A histidine on a beta strand, two places from a threonine, marks the site considered here. The target is a 2'-5' RNA ligase family protein from Microbacteriaceae, possibly one domain of it, and the binder is a 64-residue miniprotein with three helices. Every structure and every verdict on binding that follows comes from computation, not from experiment.

The target sequence is: MKHMVIVAPLEPLTVGESFVVPKFPLHMTLLPPFRVECDWLELSAVVEAIADGTGCLVVDVVGQEGFGPGGGIMVSLVRATDSLLNVHLGLTEALRPLGWTAQEADYNGSGFRPHITGNNEEQVLRGQHFILGEMAIVEMLDLPTVRATYQLSGEGGPTE

The binder starts as: SMTPKEKVERIEELMKMLAKNDELDEELKQELFELIEEVLSDDDEEARKKLKEMMMRQMIWYFQ

Predicted starting complex, target first:
């Protein structure tokens, strides 16, 4: 049984790197924490196929909100576009045959709210724009650990 | 001077302050990271298990 999350980081991540959570780099979660029962190669191949079909993601920061218990996790809200919803839904559909189970159903599907999660050193602000070109699988071990990174090389996003 | 159990309690306190986006000065941030490393490397299996469970819960909320 593996606990995973799929993110689009603002800066490139390095496979094998682990972080203490307050120092985890700025990212936008694409598929909230989930459990999966398939082997790594099956998971990796499915996620790679999604990344190959997904162009770079346009991110517009529109606000801030406290998430989590007591609102203690500050996030920067991102305008919910069809492209962000589609990559999220595409991941859930692709992983369903592999025994995908959301850790918390309320934040998936129609409950998916795109946002950038800050860390103890950095946060993004309302009015900022980003083009995100990477997707990563992070395993939720003792410390979050980068297992794979993929370039978002599909049609329809900004390239080059 | 702190036991592994006391370190876990202090870690929880510091993580709650950070999770609320409270300012931690550099000394408190350094204390947090040192305590985490000390507990994870300690022989006290109960303290390590408790810290790992607390950190898993934090990751679940943080990444949602």
């Amino acid at each position: 049984m593996k606990h995973m999350v799929i993110v689009a980081p603002l800066e490139p991540l390095t496979v094998g790197e682990s972080f203490v959570v307050p120092k985890f780099p700025l990212h936008m979660t694409l598929l909230p924490p989930f459990r999966v029962e398939c082997d790594w190669l099956e998971l990796s191949a499915v996620v790679e196929a999604i990344a190959d079909g997904t162009g770079c993601l346009v991110v517009d920061v529109v606000g801030q909100e406290g998430f989590g218990p007591g609102g203690g996790i500050m996030v920067s809200l991102v305008r919910a576009t069809d492209s962000l919803l589609n990559v999220h839904l595409g991941l859930t559909e692709a992983l369903r045959p592999l025994g995908w189970t959301a850790q918390e159903a309320d934040y998936n599907g129609s409950g998916f709210r795109p946002h950038i999660t800050g860390n103890n050193e950095e946060q993004v602000l309302r009015g900022q724009h980003f083009i995100l070109g990477e997707m990563a699988i992070v395993e939720m071990l003792d410390l979050p650990t980068v297992r794979a990174t993929y370039q978002l090389s599909g049609e329809g996003g900004p390239t080059e | 001077s702190m036991t592994p159990k006391e370190k876990v309690e202090r870690i929880e306190e510091l993580m709650k302050m950070l999770a609320k986006n409270d300012e931690l000065d550099e000394e408190l941030k350094q204390e947090l990271f040192e305590l985490i490393e000390e507990v994870l490397s300690d022989d006290d299996e109960e303290a390590r298990k408790k810290l790992k469970e607390m950190m898993m819960r934090q990751m679940i909320w943080y990444f949602q």

That histidine is the target's His27, which lines a largely nonpolar pocket with Val5, Val7, Phe24, Pro33 and Pro144. The binder's third helix ends here, presenting Tyr62 and Phe63, while its other helices reach the short target helix formed by Val21, Pro22 and Lys23. Mutations are always in the binder, and each mutant is made from and compared with the best so far, called the working design.

The first mutant changes Leu18 to Ile in helix 1, where the leucine rests on the target's Pro22. Predicted binding is essentially unchanged, and the starting sequence stays. Isoleucine meets the same proline, so either nonpolar shape seems to serve.

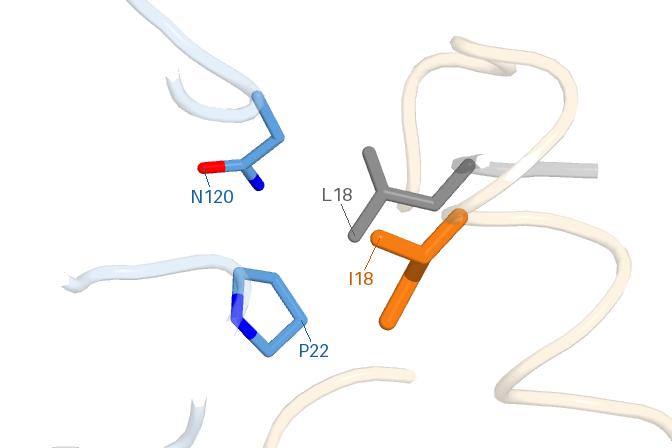
Leu18 to Ile near target Pro22 and Asn120, with the old side chain gray, the new one orange and target residues blue. Only one of the repeated predictions is pictured each time, with dashes for its possible hydrogen bonds; the discussion ignores those that don't recur across predictions.

The next combines Asn21 to Glu, Phe33 to Ile, Lys52 to Leu and Ile60 to Val. Asn21 only grazes the target, Phe33 lies on its Val20 and Lys23, Lys52 forms a salt bridge with its Asp142, and Ile60 touches its Gln103. The set is predicted to impair binding and is dropped. Ile33 moves to target Leu143, Val60 adds Glu104, and Leu52 has no steady partner. Lost aromatic packing or the lost charge pair could be responsible.

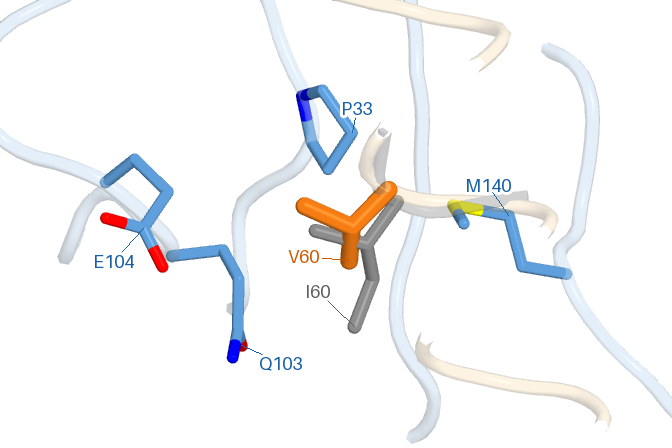
Ile60 to Val, with target Pro33, Gln103, Glu104 and Met140.

Met17 to Lys, Phe33 to Val, Tyr62 to Phe and Gln64 to Arg come together. Met17 has no regular contact, and Phe33 sits as before. Tyr62 packs on target Val21, Phe24, His27 and Thr117 and hydrogen-bonds to the Gly118 backbone, while Gln64 touches target Pro33, Glu104 and Tyr107. The prediction hardly moves, so none is kept. Phe62 preserves the ring's packing and Arg64 forms a salt bridge with Glu104, but Val33 loses Val20. Gains and losses may cancel.

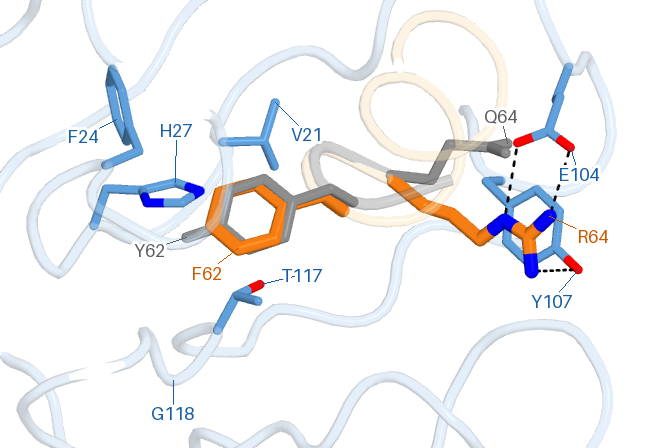
Tyr62 to Phe and Gln64 to Arg, with target Phe24, His27, Glu104, Tyr107 and Thr117.

Tyr62 to His alters only the ring that spans target Val21, Phe24, His27 and Thr117. This is predicted to improve binding, and the mutant becomes the working design. Histidine keeps just Val21 and Thr117, so its own contacts do not explain the gain. Binder Met15, Leu18 and Leu32 newly pack on target Pro22, Lys23 and Val20, respectively, which suggests that the other helices settle more closely.

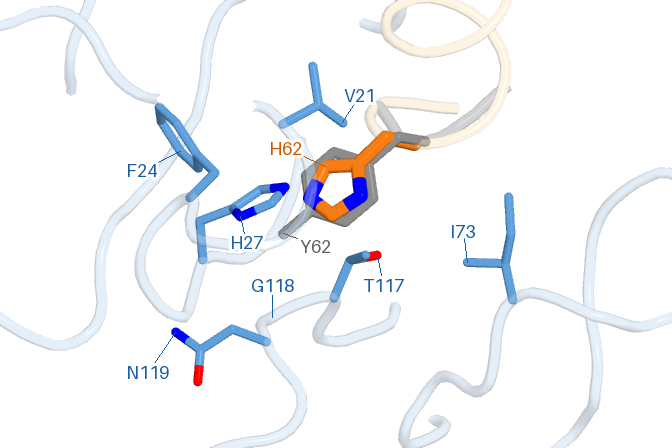
Tyr62 to His, with target Val21, Phe24, His27, Thr117 and Gly118.

Another mutant carries Leu18 to Phe, Met55 to Ala, Met59 to Phe and Phe63 to Gln. On the target, Leu18 touches Lys23, Met55 covers Asp142 and Leu143, Met59 covers Met140 and Pro144, and Phe63 fills the His27 pocket. Together they are predicted to impair binding severely and are discarded. The model finds no reliable placement for the binder. A polar amide in a nonpolar pocket is a plausible cause, though the new rings or the shortened residue 55 may contribute.

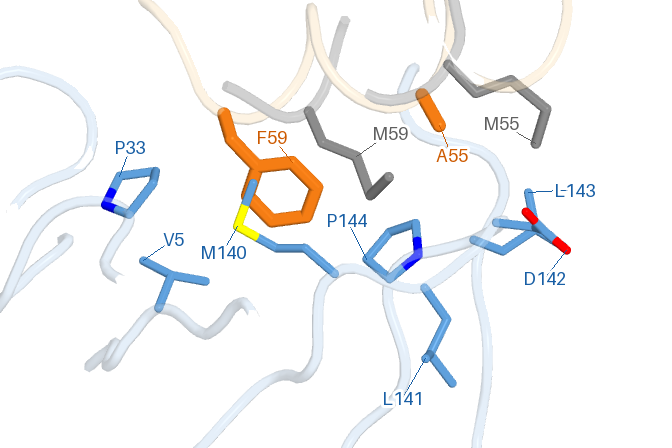
Met59 to Phe and Met55 to Ala, laid onto the earlier design's pose, with target Met140, Asp142, Leu143 and Pro144.

Leu32 to Val shortens a helix 2 side chain that leans on the target's Val20. The change is predicted to improve binding and is carried forward. Valine still reaches Val20, while binder Met15 gains target Val21, and binder Leu18 and Asn21 gain backbone hydrogen bonds with target Asn120. The smaller residue probably allows a closer approach.

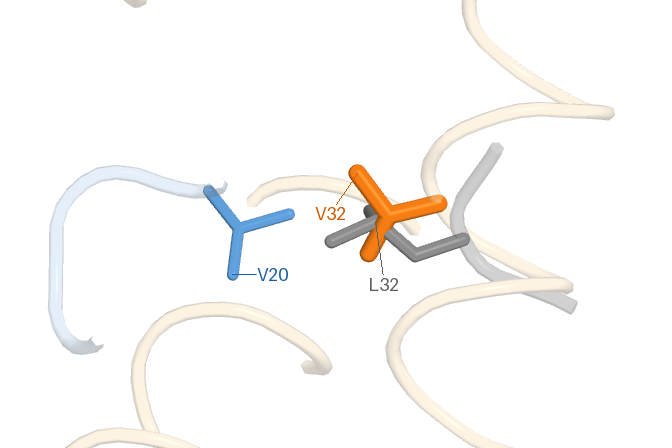
Leu32 to Val beside target Val20.

Next come Ala19 to Asn, Asn21 to Gln, Leu40 to Tyr and Trp61 to Tyr. The original residues meet the target at Pro22, Asn120, Asp142 and the Gly68–Pro69 loop, respectively. Predicted binding is impaired, and the working design stands. Asn19, Gln21 and Tyr40 all add hydrogen bonds, while Tyr61 loses Gly68. The new bonds may not repay the cost of removing polar groups from water, and the extra bulk at 19 may also matter.

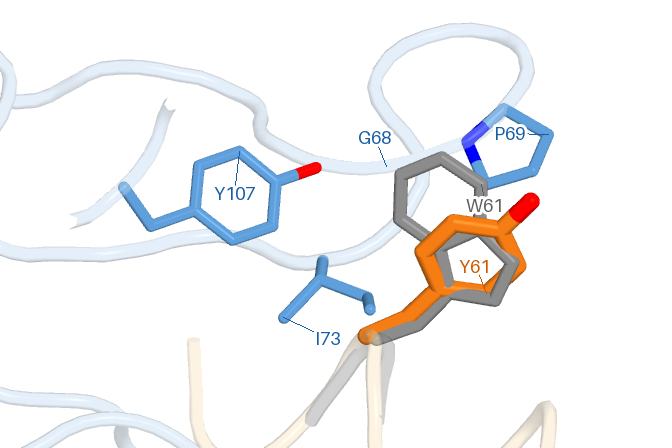
Trp61 to Tyr, with target Gly68, Pro69, Ile73 and Tyr107.

Leu40 to Lys, Asp42 to Ser, His62 to Phe and Gln64 to Arg form the following mutant. Leu40 lies against target Asp142, Asp42 has no lasting contact, His62 touches target Val21 and Thr117, and Gln64 touches target Tyr107. The combination is predicted to improve binding, and all four are adopted. Lys40 pairs with Asp142, Phe62 extends to Phe24 and His27, and Arg64 pairs with Glu104 while hydrogen-bonding to Tyr107. Matching charges and fuller packing are likely reasons, but no single mutation can be credited.

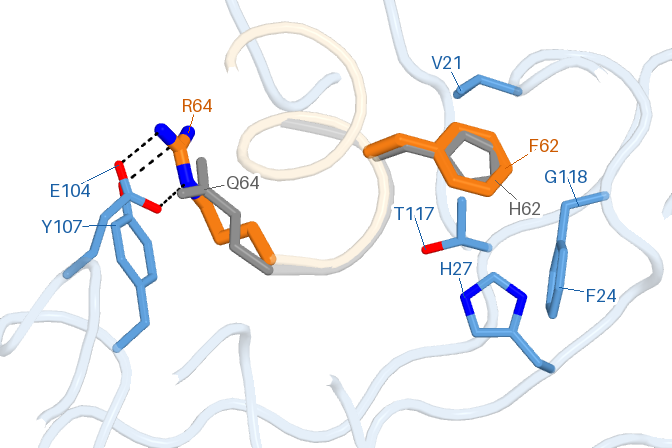
His62 to Phe and Gln64 to Arg, with target Phe24, His27, Glu104, Tyr107 and Thr117.

Ile60 to Gln, Phe62 to Met, Phe63 to Val and Arg64 to Ala rewrite the binder's tip. Ile60 packs on target Gln103 and Glu104, the phenylalanines flank His27, and Arg64 holds Glu104 and Tyr107. This mutant is predicted to impair binding and is set aside. The binder shifts: Met62 takes over the backbone hydrogen bond that Phe63 made with target Thr29, Val63 moves toward Tyr107, and the Glu104 salt bridge disappears. The smaller side chains apparently cannot hold the tip in place.

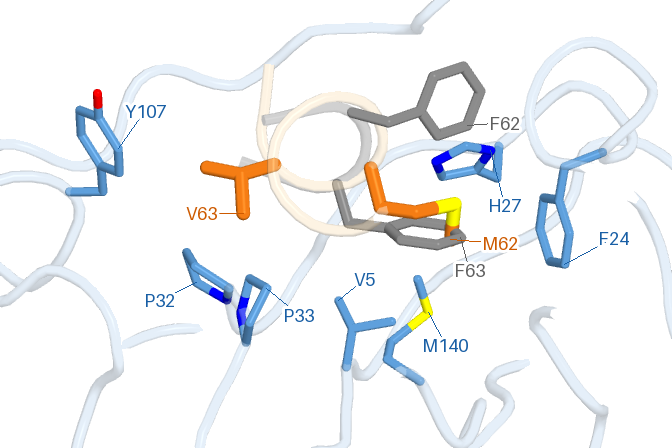
Phe63 to Val and Phe62 to Met, with target Phe24, His27, Pro33, Tyr107 and Met140.

Consider now Met15 to His, Phe33 to Met, Trp61 to His and Phe63 to Trp. Met15 touches target Val21, Phe33 target Val20 and Leu143, and Trp61 target Pro69, with Phe63 in the pocket. A large impairment of binding is predicted, so the mutant is rejected. Trp63 packs widely and hydrogen-bonds to His27, yet binder Met56 loses target Met140, and binder Met59 loses target Leu143 and Pro144. The bulky indole may pry helix 3 away, although the other mutations could share the blame.

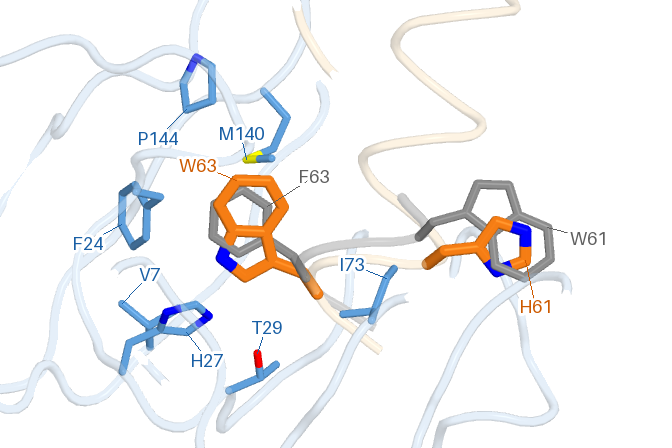
Phe63 to Trp and Trp61 to His, with target Phe24, His27, Ile73, Met140 and Pro144.

Glu6 to Gln, Leu18 to Ile, Lys29 to Ala and Phe63 to Leu are made together. Glu6 has no steady partner, Leu18 contacts target Val20, Lys23 and Asn120, Lys29 lies on Val20, and Phe63 reaches across the pocket to Val7, Pro33 and Pro144. The result is predicted to improve binding and becomes the working design. Leu63 gives up those three partners but keeps Val5, Phe24, His27 and the backbone bond to Thr29. Ile18 packs on target Pro22, Lys23 and Asn120, and Ala29 adds Lys23. Trimming bulk and removing a positive charge near that lysine may both help.

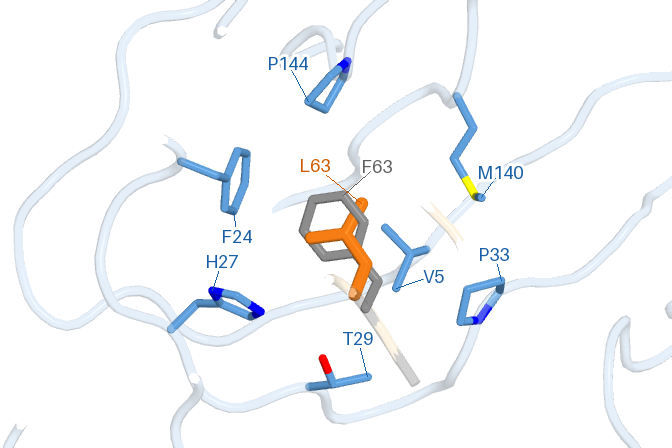
Phe63 to Leu, with target Val5, Phe24, His27, Thr29 and Pro33.

Ala19 to Ile replaces a methyl group that touches the target's Pro22. It is predicted to impair binding, and alanine is retained. Isoleucine finds no additional partner. Since asparagine here also belongs to a losing mutant, the space probably suits a small residue.

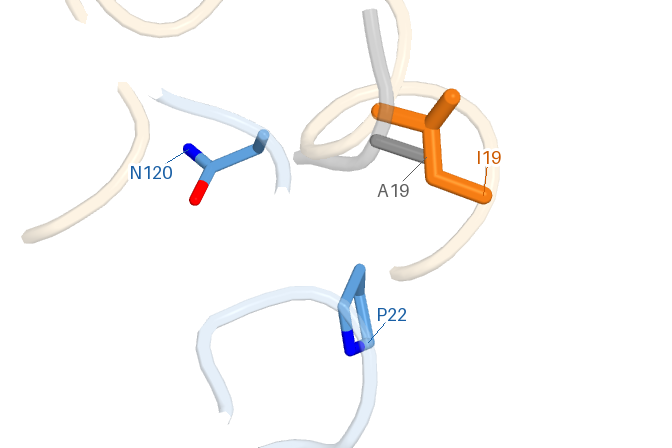
Ala19 to Ile, with target Pro22 and Asn120.

Ile18 to Ser changes the neighboring residue, which lies across target Pro22, Lys23 and Asn120. Again the mutation is predicted to impair binding and is not kept. Serine hydrogen-bonds to Asn120 but no longer packs on Lys23, and binder Ala29 loses target Val20. Nonpolar cover seems worth more here than a hydroxyl's hydrogen bond.

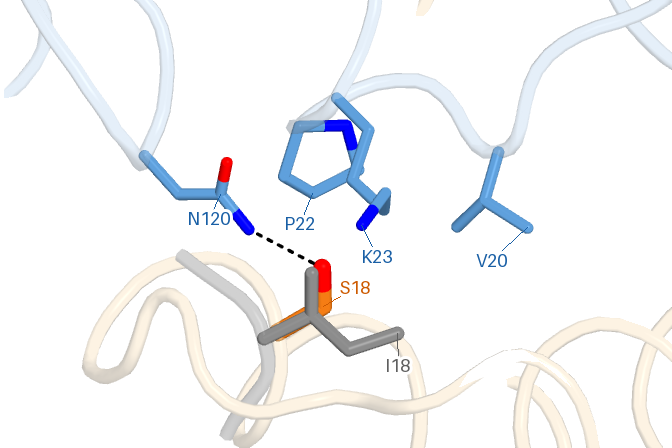
Ile18 to Ser, with target Val20, Pro22, Lys23 and Asn120.

Lys40 to Asn tests the residue that forms a salt bridge with target Asp142. Binding is predicted to stay about level, and lysine remains. Asparagine hydrogen-bonds to the same aspartate, so a full charge appears unnecessary.

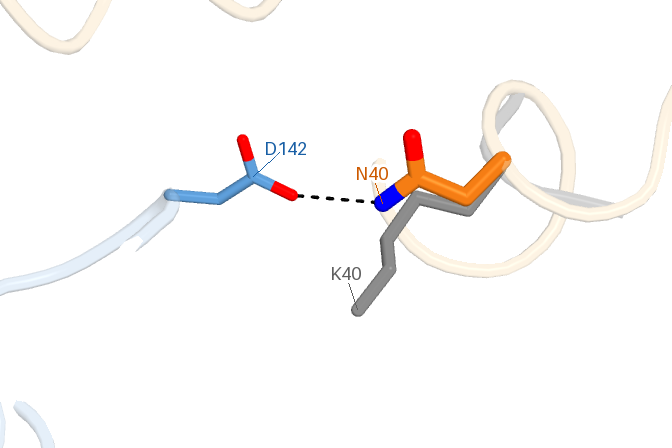
Lys40 to Asn beside target Asp142.

A further mutant joins Met15 to Leu, Ile18 to Leu, Asp25 to Ala and Phe62 to Leu. Met15 and Ile18 share target Pro22. Asp25 pairs with target Lys23 and hydrogen-bonds to Asn120, though it lies near the like-charged Glu121, and Phe62 spreads from target Val21 to His27 and Asn119. These changes are predicted to impair binding sharply and are abandoned. Ala25 scarcely reaches Lys23, and Leu62 keeps only Val21 and Thr117. Histidine does well with those same partners, so the loss more likely reflects the missing ring shape, the missing Asp25 bonds, or both.

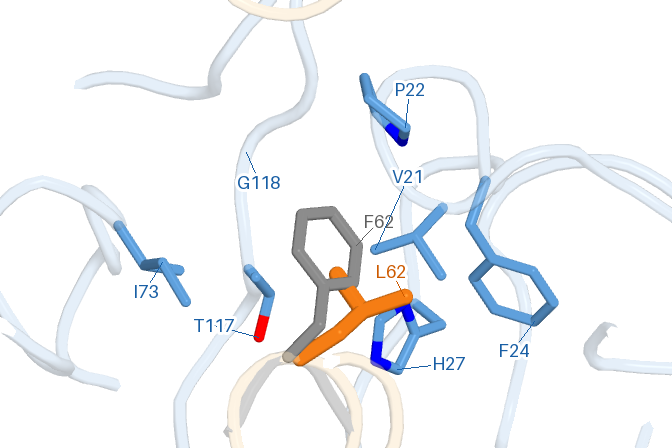
Phe62 to Leu, with target Val21, Pro22, Phe24, His27 and Thr117.

Phe62 to Tyr adds a hydroxyl to the ring lying on target Val21, Pro22, Phe24, His27, Thr117 and Asn119. The predicted effect is negligible, and phenylalanine stays. Tyrosine keeps Val21, Pro22 and a backbone bond with Thr117, trading the other packing for Ile73. The site seems to accept a ring in more than one position.

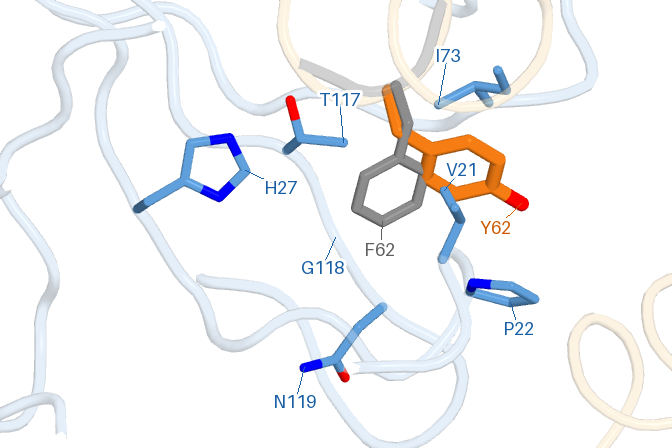
Phe62 to Tyr, with target Val21, Pro22, His27, Ile73 and Thr117.

Ile18 to Leu, Lys40 to Gln, Met56 to Gly and Leu63 to Phe make another set. On the target, Ile18 covers Pro22, Lys23 and Asn120, Lys40 pairs with Asp142, Met56 packs on His3 and Met140, and Leu63 occupies the pocket. The mutant is predicted to impair binding and is not adopted. Phe63 regains its wider contacts and Gln40 hydrogen-bonds to Asp142, but Gly56 has no steady partner. Glycine, which removes packing and tends to destabilize helices, is a reasonable but unproven suspect.

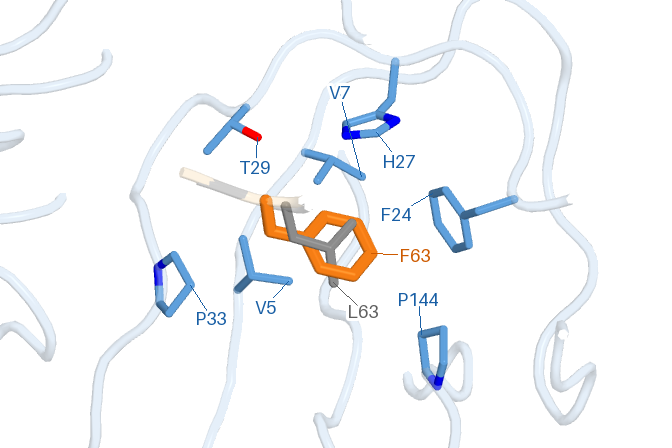
Leu63 to Phe, with target Val5, Val7, Phe24, His27, Pro33 and Pro144.

The best design overall is therefore the working design, which carries Gln6, Ile18, Ala29, Val32, Lys40, Ser42, Phe62, Leu63 and Arg64. It is predicted to bind far better than the start, with a confidently modelled interface.

Its sequence is: SMTPKQKVERIEELMKMIAKNDELDEELAQEVFELIEEVKSSDDEEARKKLKEMMMRQMIWFLR

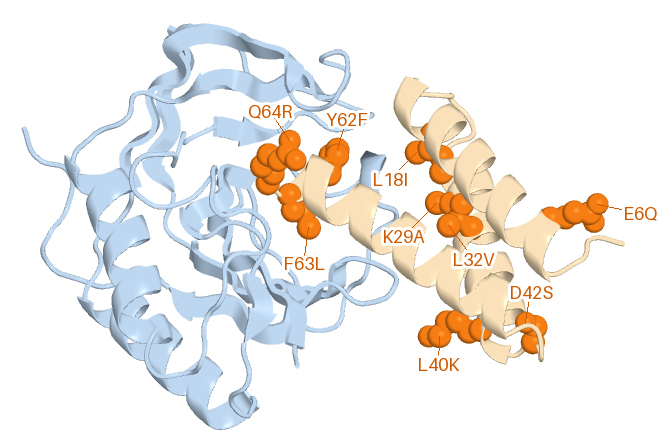
The final complex, with the target pale blue, the binder pale orange and side chains that differ from the start as orange spheres.

For this target, the predictions favor an interface built on the end of the binder's third helix. Position 62 suits an aromatic ring against target Val21 and Thr117, and position 63 suits leucine or phenylalanine in the His27 pocket. Methionines at 56 and 59 cover the target's Met140 patch. Around the target's Val20 to Lys23 stretch, compact nonpolar residues do well: isoleucine or leucine at 18, alanine at 19 and 29, and valine at 32. At the edges, the best design sets Asp25 against target Lys23, Arg64 against target Glu104, and Lys40 against target Asp142, where asparagine serves about equally.

The predictions argue most directly against serine at 18 and a bulky residue at 19. With less certainty, because the mutations come in groups, they also discourage glutamine, valine or tryptophan at 63, a non-aromatic residue at 62, glycine at 56 and loss of the aspartate at 25. Throughout, they favor a close nonpolar fit over added bulk or extra hydrogen bonds.